The target is a CdiI immunity protein domain-containing protein from Enterobacterales.

Target sequence: MKRNVFILESLLKVFDANYVVDSDVSLLSGLDVNNKHDLKKACELLLKDEYFSFSDKERNDFISTIDYFLEDKGCEFEDLLGNLSLVFDDDILNNRGFIFNIRDIISSY

Starting antibody Fv, numbered sequentially along each chain: VH: QVQLVQSGAEVKKPGASVKVSCKASGYTFLAYDINWVRQAPGQGLEWMGEIFIALGLTYYDEKFQGRVTMTRDTSISTAYMELSRLRSDDTAVYYCARLVNGEKNVLDYWGQGTTVTVSS VL: DIQMTQSPSFLSASVGDRVTITCRASQSVENWLAWYQQKPEKAPKRLIYKASNLESGVPSRFSGSGSGTEFTLTISSLQPEDFATYYCQQRYSEHGTFGQGTKLEIK

All structures and outcomes described here are computed predictions, and none has been measured in an experiment.

## Variant 1

What does heavy-chain N101Y + light-chain R91F do to the starting design?

The pair is predicted to be very harmful, so the starting design remains the incumbent, the best design so far. Heavy-chain Asn101 normally rests against target Leu31 and hydrogen-bonds to target Lys41, while the backbone of light-chain Arg91 bonds to target Asn35. The variant cannot be placed reliably on the target. The rings may crowd the interface, but neither can be singled out.

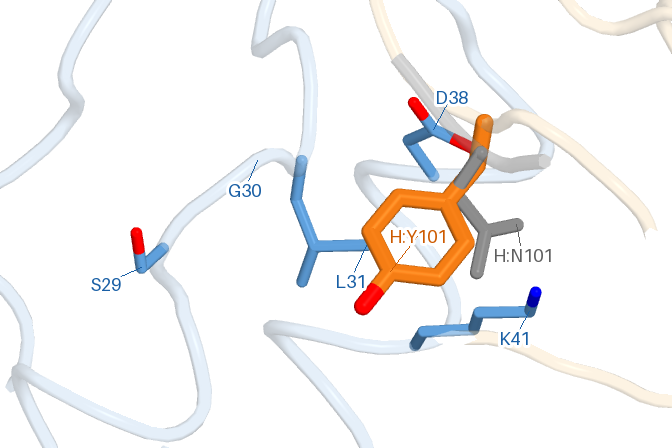
Heavy-chain N101Y near target Leu31, Asp38 and Lys41, with the old side chain gray, the new one orange and target residues blue. These views use one predicted model apiece and draw its polar contacts as dashes; the discussion ignores those that don't recur across predictions.

## Variant 2

How does heavy-chain Y59R fare?

It scores far below the incumbent and is dropped. Heavy-chain Tyr59 lies against target His37 and Lys40, and with arginine no dependable binding pose emerges. A plausible reason is that the edit removes a packing ring and puts a positive charge beside a lysine.

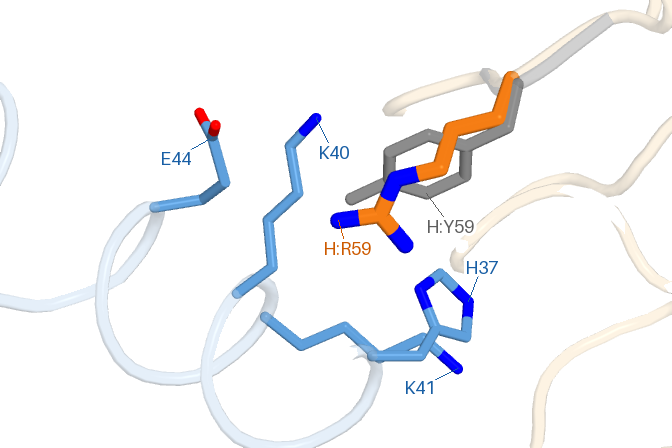
Heavy-chain Y59R laid onto the earlier design's pose, with target His37, Lys40, Lys41 and Glu44.

## Variant 3

What follows from heavy-chain A54P + light-chain S93T?

Predicted affinity rises, and this variant becomes the incumbent. Heavy-chain position 54 has no lasting target contact with either residue. Light-chain Ser93 grazes target His37, and threonine brushes target Lys36 as well.

The clearer gains lie elsewhere: heavy-chain Phe52 reaches target Leu45, light-chain Trp32 meets target Asp32, and light-chain Tyr92 forms a backbone-to-backbone hydrogen bond with target Lys36. Proline and threonine both limit backbone freedom, so either may help settle its loop.

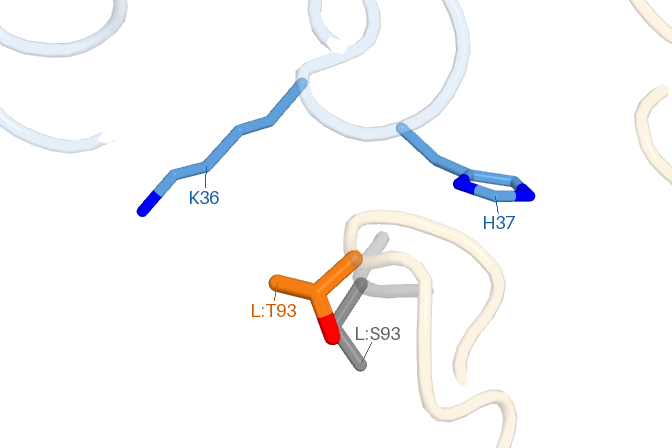
Light-chain S93T beside target Lys36 and His37.

## Variant 4

How does heavy-chain E103K + N105K compare with the incumbent?

It scores about level and is not kept. Heavy-chain position 103 trades a faint contact with target Asp32 for one with target Asp90. At heavy-chain position 105, asparagine's hydrogen bond to target Asp38 becomes a salt bridge, and the lysine also meets target Asn35 and hydrogen-bonds to target His37. Its charge sits close to target Lys41, however, which may offset those gains, as may the other edit.

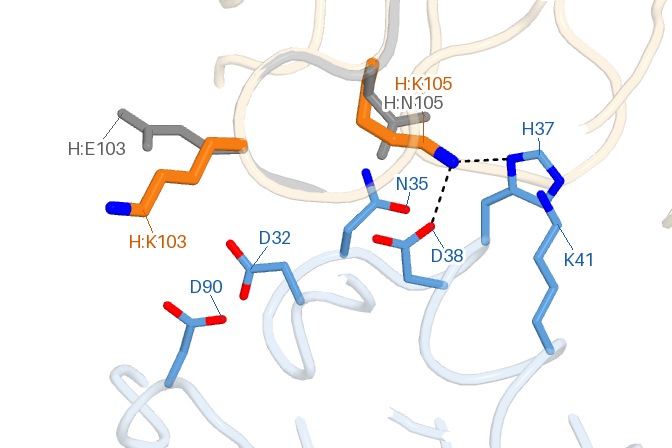
Heavy-chain E103K + N105K with target Asp32, His37, Asp38, Lys41 and Asp90.

## Variant 5

What happens with heavy-chain N105K + light-chain G96L?

Predicted affinity falls steeply, and the incumbent stays. Heavy-chain Lys105 again forms a salt bridge with target Asp38, while light-chain position 96 has no firm target contact before or after. Other contacts shift: heavy-chain Phe52, Tyr59 and Asn101 lose their packing against target Leu45, Lys40 and Leu31, respectively, and light-chain Arg91 approaches the like-charged target Lys41. Leucine in place of glycine may distort the loops, though it is not tested alone.

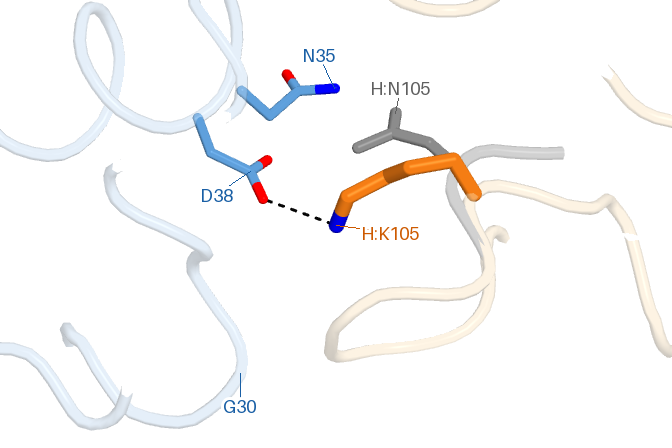
Heavy-chain N105K with target Gly30, Asn35 and Asp38.

## Variant 6

Which way does heavy-chain F52Y + E103K move the prediction?

The variant is predicted to bind worse and is set aside. Heavy-chain Phe52 presses against target Lys41 and Leu45, whereas tyrosine keeps only the lysine contact. Heavy-chain position 103 just grazes target Asp32 either way. The added hydroxyl may suit the nonpolar leucine poorly, but the charge reversal could also contribute.

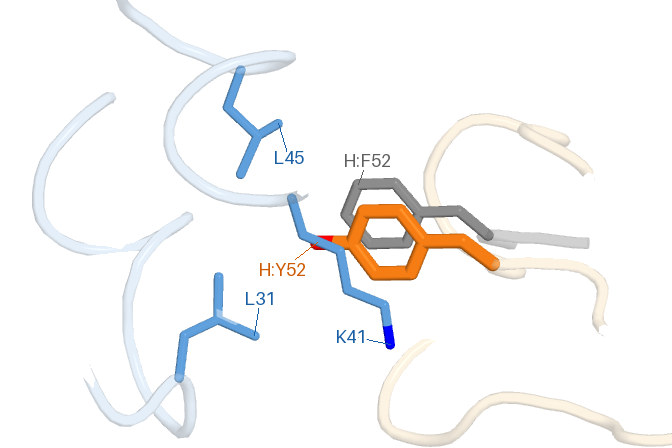
Heavy-chain F52Y near target Leu31, Lys41 and Leu45.

## Variant 7

What is the effect of light-chain W32Y + R91K?

The pair is predicted to destabilize the complex, so neither edit is kept. Light-chain Tyr32 retains tryptophan's contacts with target Asp32 and Asn35, adding a hydrogen bond to that aspartate and packing against target Asn34. Light-chain Lys91 preserves the backbone bond to target Asn35. These contacts do not explain the decline.

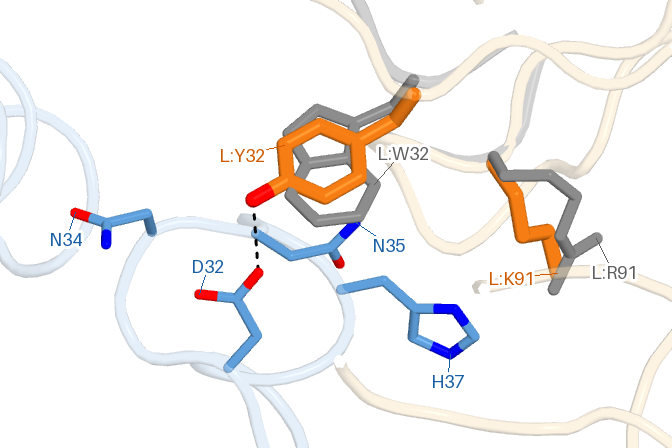
Light-chain W32Y + R91K with target Asp32, Asn34, Asn35 and His37.

## Variant 8

Where does heavy-chain F52I + light-chain E94F land?

It scores far below the incumbent and is discarded. Heavy-chain Ile52 still touches target Lys41 but loses target Leu45. Light-chain Phe94 lies against target His37, Lys40 and Lys41, yet cannot form glutamate's salt bridge with target Lys40. Either the lost nonpolar contact or the lost charge pair could account for the drop.

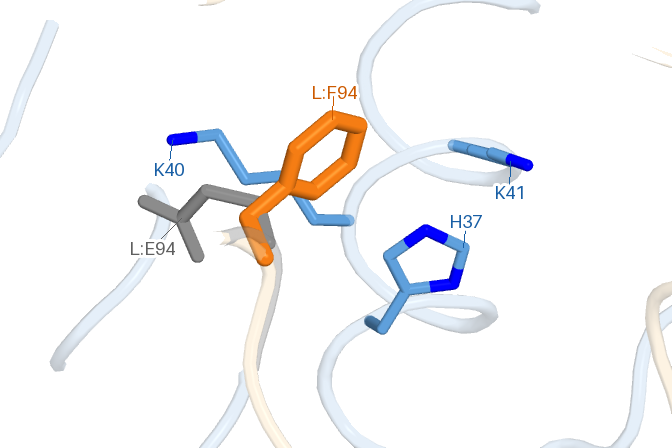
Light-chain E94F beside target His37, Lys40 and Lys41.

## Variant 9

How does the complex respond to heavy-chain D33E + G102Q?

The edits are predicted to destabilize it severely and are rejected. In the incumbent, heavy-chain Asp33 forms a salt bridge with target Lys41, and the backbone of heavy-chain Gly102 hydrogen-bonds to target Gly30 and Asp38. The variant yields no trustworthy pose. Both edits add bulk, which these close polar contacts may have no room for.

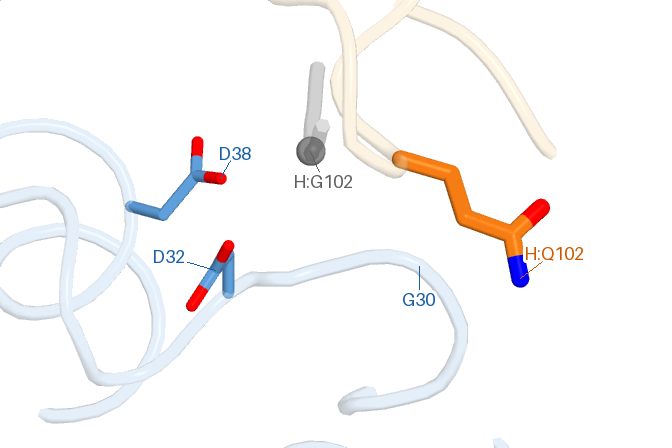
Heavy-chain G102Q with target Gly30, Asp32 and Asp38.

## Variant 10

What comes of heavy-chain G102A + N105G?

Predicted affinity falls sharply, leaving the incumbent in place. Alanine adds a methyl group where the heavy-chain backbone bonds to target Gly30 and Asp38, and glycine removes the heavy-chain Asn105 side chain that also bonds to that aspartate. The modelled placement is again too uncertain to read, so crowding and a lost bond are only possible causes.

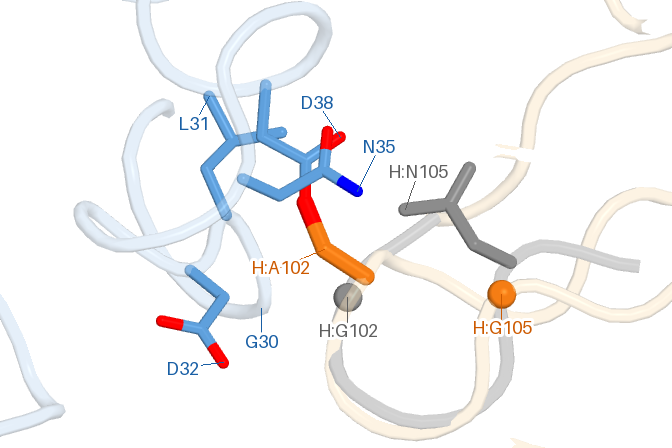
Heavy-chain G102A + N105G near target Gly30, Asn35 and Asp38.

## Variant 11

What does heavy-chain N101S do on its own?

It is predicted to be harmless but no improvement, and is not carried forward. Asparagine packs against target Leu31 and Lys41 and hydrogen-bonds to the lysine, while the shorter serine only skims them and target Gly30 and Asp38. Light-chain Trp32 gains a contact with target Asn34. The asparagine's hydrogen bond appears dispensable in this setting.

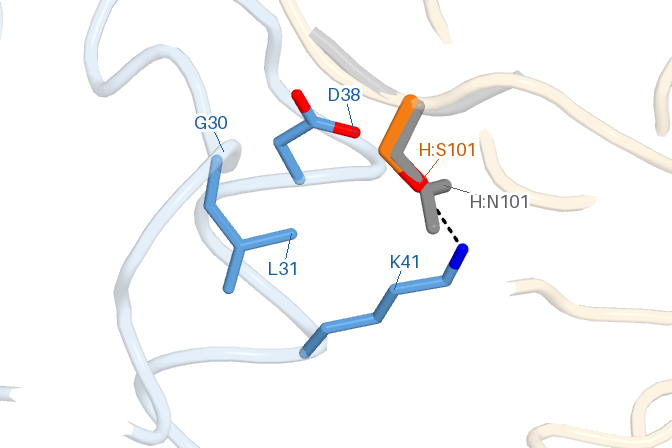
Heavy-chain N101S with target Gly30, Leu31, Asp38 and Lys41.

## Variant 12

How does heavy-chain N105K + light-chain E30Y fare?

It is predicted to bind better and becomes the incumbent. Heavy-chain Lys105 replaces a hydrogen bond to target Asp38 with a salt bridge, lies along target Asn35 and His37, and hydrogen-bonds to the histidine, although target Lys41 is close. Light-chain Glu30 grazes target Asn34, whereas tyrosine makes no consistent contact.

The lysine supplies the visible gains, but it makes much the same contacts in variant 4 without a net benefit. Its partner edit seems to matter, so the credit belongs to the pair.

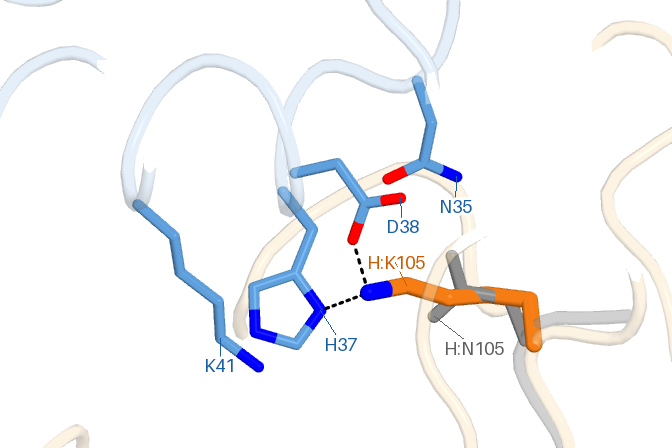
Heavy-chain N105K among target Asn35, His37, Asp38 and Lys41.

## Variant 13

What does heavy-chain N101S + E103K do to this incumbent?

The combination is predicted to be harmful and is dropped. Heavy-chain Lys103 gains a salt bridge with target Asp90, but heavy-chain Ser101 gives up asparagine's contacts with target Leu31 and Lys41. Heavy-chain Gly102 also loses its backbone bonds to target Gly30 and Asp38, and heavy-chain Leu55 parts from target Glu44. The new charge pair may come at the price of displacing the loop.

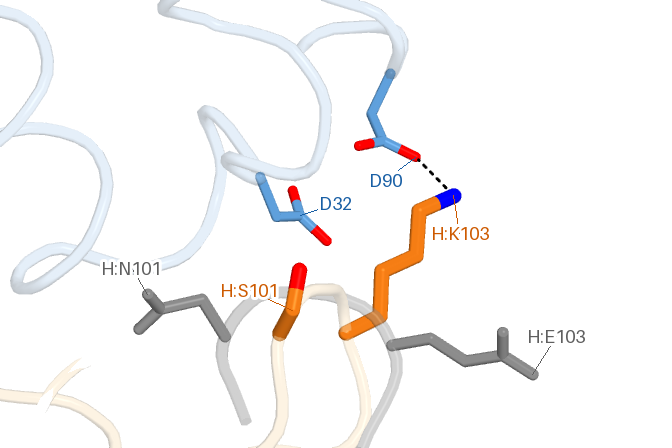
Heavy-chain N101S + E103K with target Asp32 and Asp90, the old binder laid onto the new pose.

## Variant 14

What is predicted for light-chain E94N?

It is predicted to bind far worse, so glutamate stays. Asparagine keeps the contact with target His37 but loses the salt bridge with target Lys40. Because this edit stands alone, it points to that charge pair as an important anchor, in agreement with variant 8.

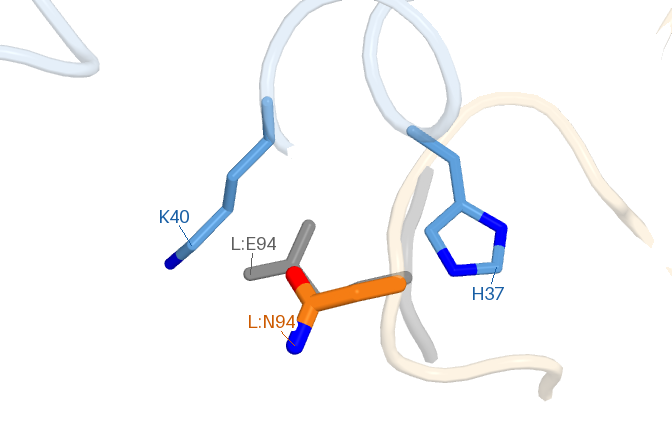
Light-chain E94N beside target His37 and Lys40.

## Variant 15

What is the effect of light-chain R91V?

It is predicted to be helpful and joins the incumbent. The hydrogen bond to target Asn35 comes from the binder's backbone and survives, so the contacts do not explain the gain. A compact, neutral side chain may fit better than arginine in a region already holding the positive charges of heavy-chain Lys105 and target Lys41.

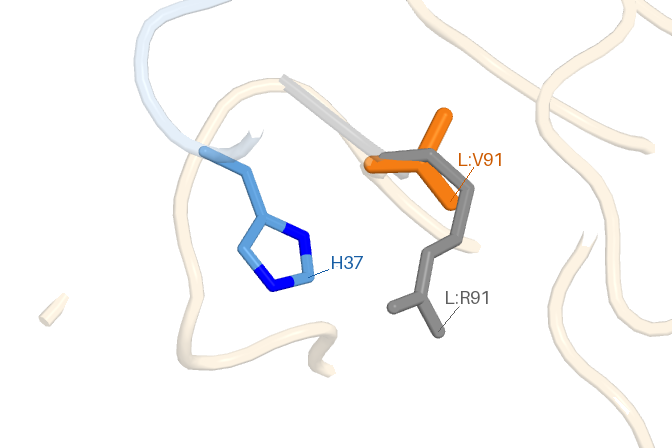
Light-chain R91V near target His37.

## Variant 16

How does heavy-chain N101Y perform alone?

It scores below the incumbent and is not adopted. Tyrosine rests against target Leu31 and Lys41 but lacks asparagine's hydrogen bond to the lysine. Heavy-chain Lys105 gains a bond to target Asn35 and is no longer close to target Lys41, yet this does not compensate. Since serine loses the same hydrogen bond harmlessly in variant 11, the ring's bulk is the likelier problem.

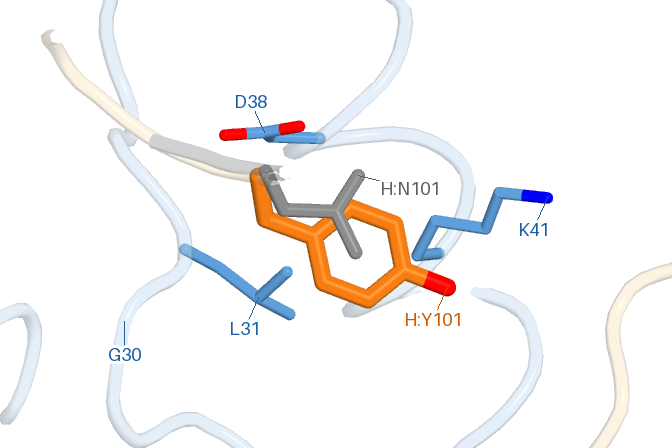
Heavy-chain N101Y with target Gly30, Leu31, Asp38 and Lys41.

## Variant 17

What follows from light-chain W32N?

Predicted affinity falls, and tryptophan is retained. Its broad ring covers target Asp32, Asn34 and Asn35, and it hydrogen-bonds to the backbone of target Asn34. Asparagine offers only a bond to target Asn35. Light-chain Lys50 gains a salt bridge with target Asp32 and heavy-chain Asn101 packs against target Lys41, but these apparently cannot replace the ring.

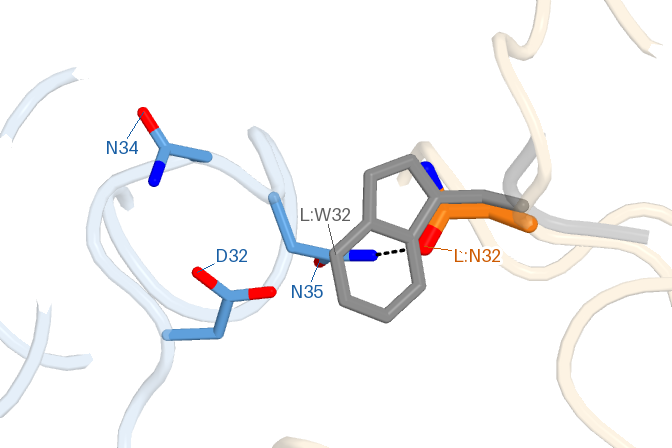
Light-chain W32N beside target Asp32, Asn34 and Asn35.

## The final design

The best design overall is variant 15, which carries heavy-chain A54P + N105K and light-chain E30Y + R91V + S93T. It is predicted to bind far better than the start, and its interface is modelled with confidence.

Final sequence: VH: QVQLVQSGAEVKKPGASVKVSCKASGYTFLAYDINWVRQAPGQGLEWMGEIFIPLGLTYYDEKFQGRVTMTRDTSISTAYMELSRLRSDDTAVYYCARLVNGEKKVLDYWGQGTTVTVSS VL: DIQMTQSPSFLSASVGDRVTITCRASQSVYNWLAWYQQKPEKAPKRLIYKASNLESGVPSRFSGSGSGTEFTLTISSLQPEDFATYYCQQVYTEHGTFGQGTKLEIK

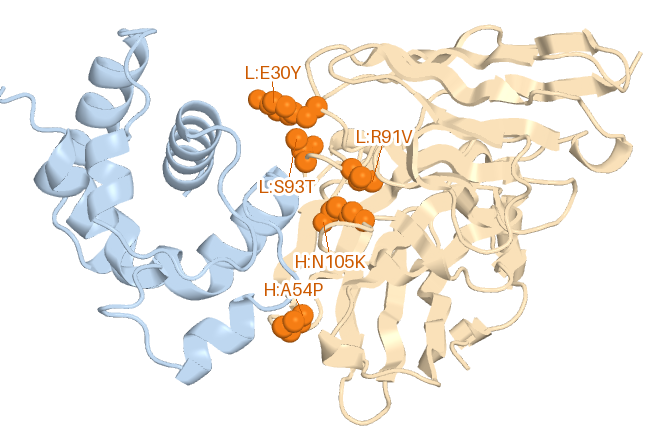
The whole final complex, with the target pale blue, the binder pale orange and side chains that differ from the start as orange spheres.

## What this target wants

The predictions favor charges that complement the target's helix. Light-chain Glu94 pairs with target Lys40, heavy-chain Asp33 and Glu50 with target Lys41, and heavy-chain Lys105 with target Asp38, though that last edit improves the design only alongside light-chain E30Y.

Around these, they favor aromatic and nonpolar packing: heavy-chain Tyr59 on target Lys40, heavy-chain Phe52, Leu55 and Leu57 across target Lys41, Glu44 and Leu45, and light-chain Trp32 over target Asp32, Asn34 and Asn35. Heavy-chain Gly102 and light-chain Val91 and Tyr92 supply backbone hydrogen bonds. A small polar residue suits heavy-chain position 101, and a compact neutral one suits light-chain position 91.

Single edits argue against removing the acid at light-chain 94, replacing the ring at light-chain 32 with a small amide, or placing arginine at heavy-chain 59 or tyrosine at heavy-chain 101. Paired edits suggest, less firmly, leaving heavy-chain Phe52 and Gly102 and light-chain Gly96 alone.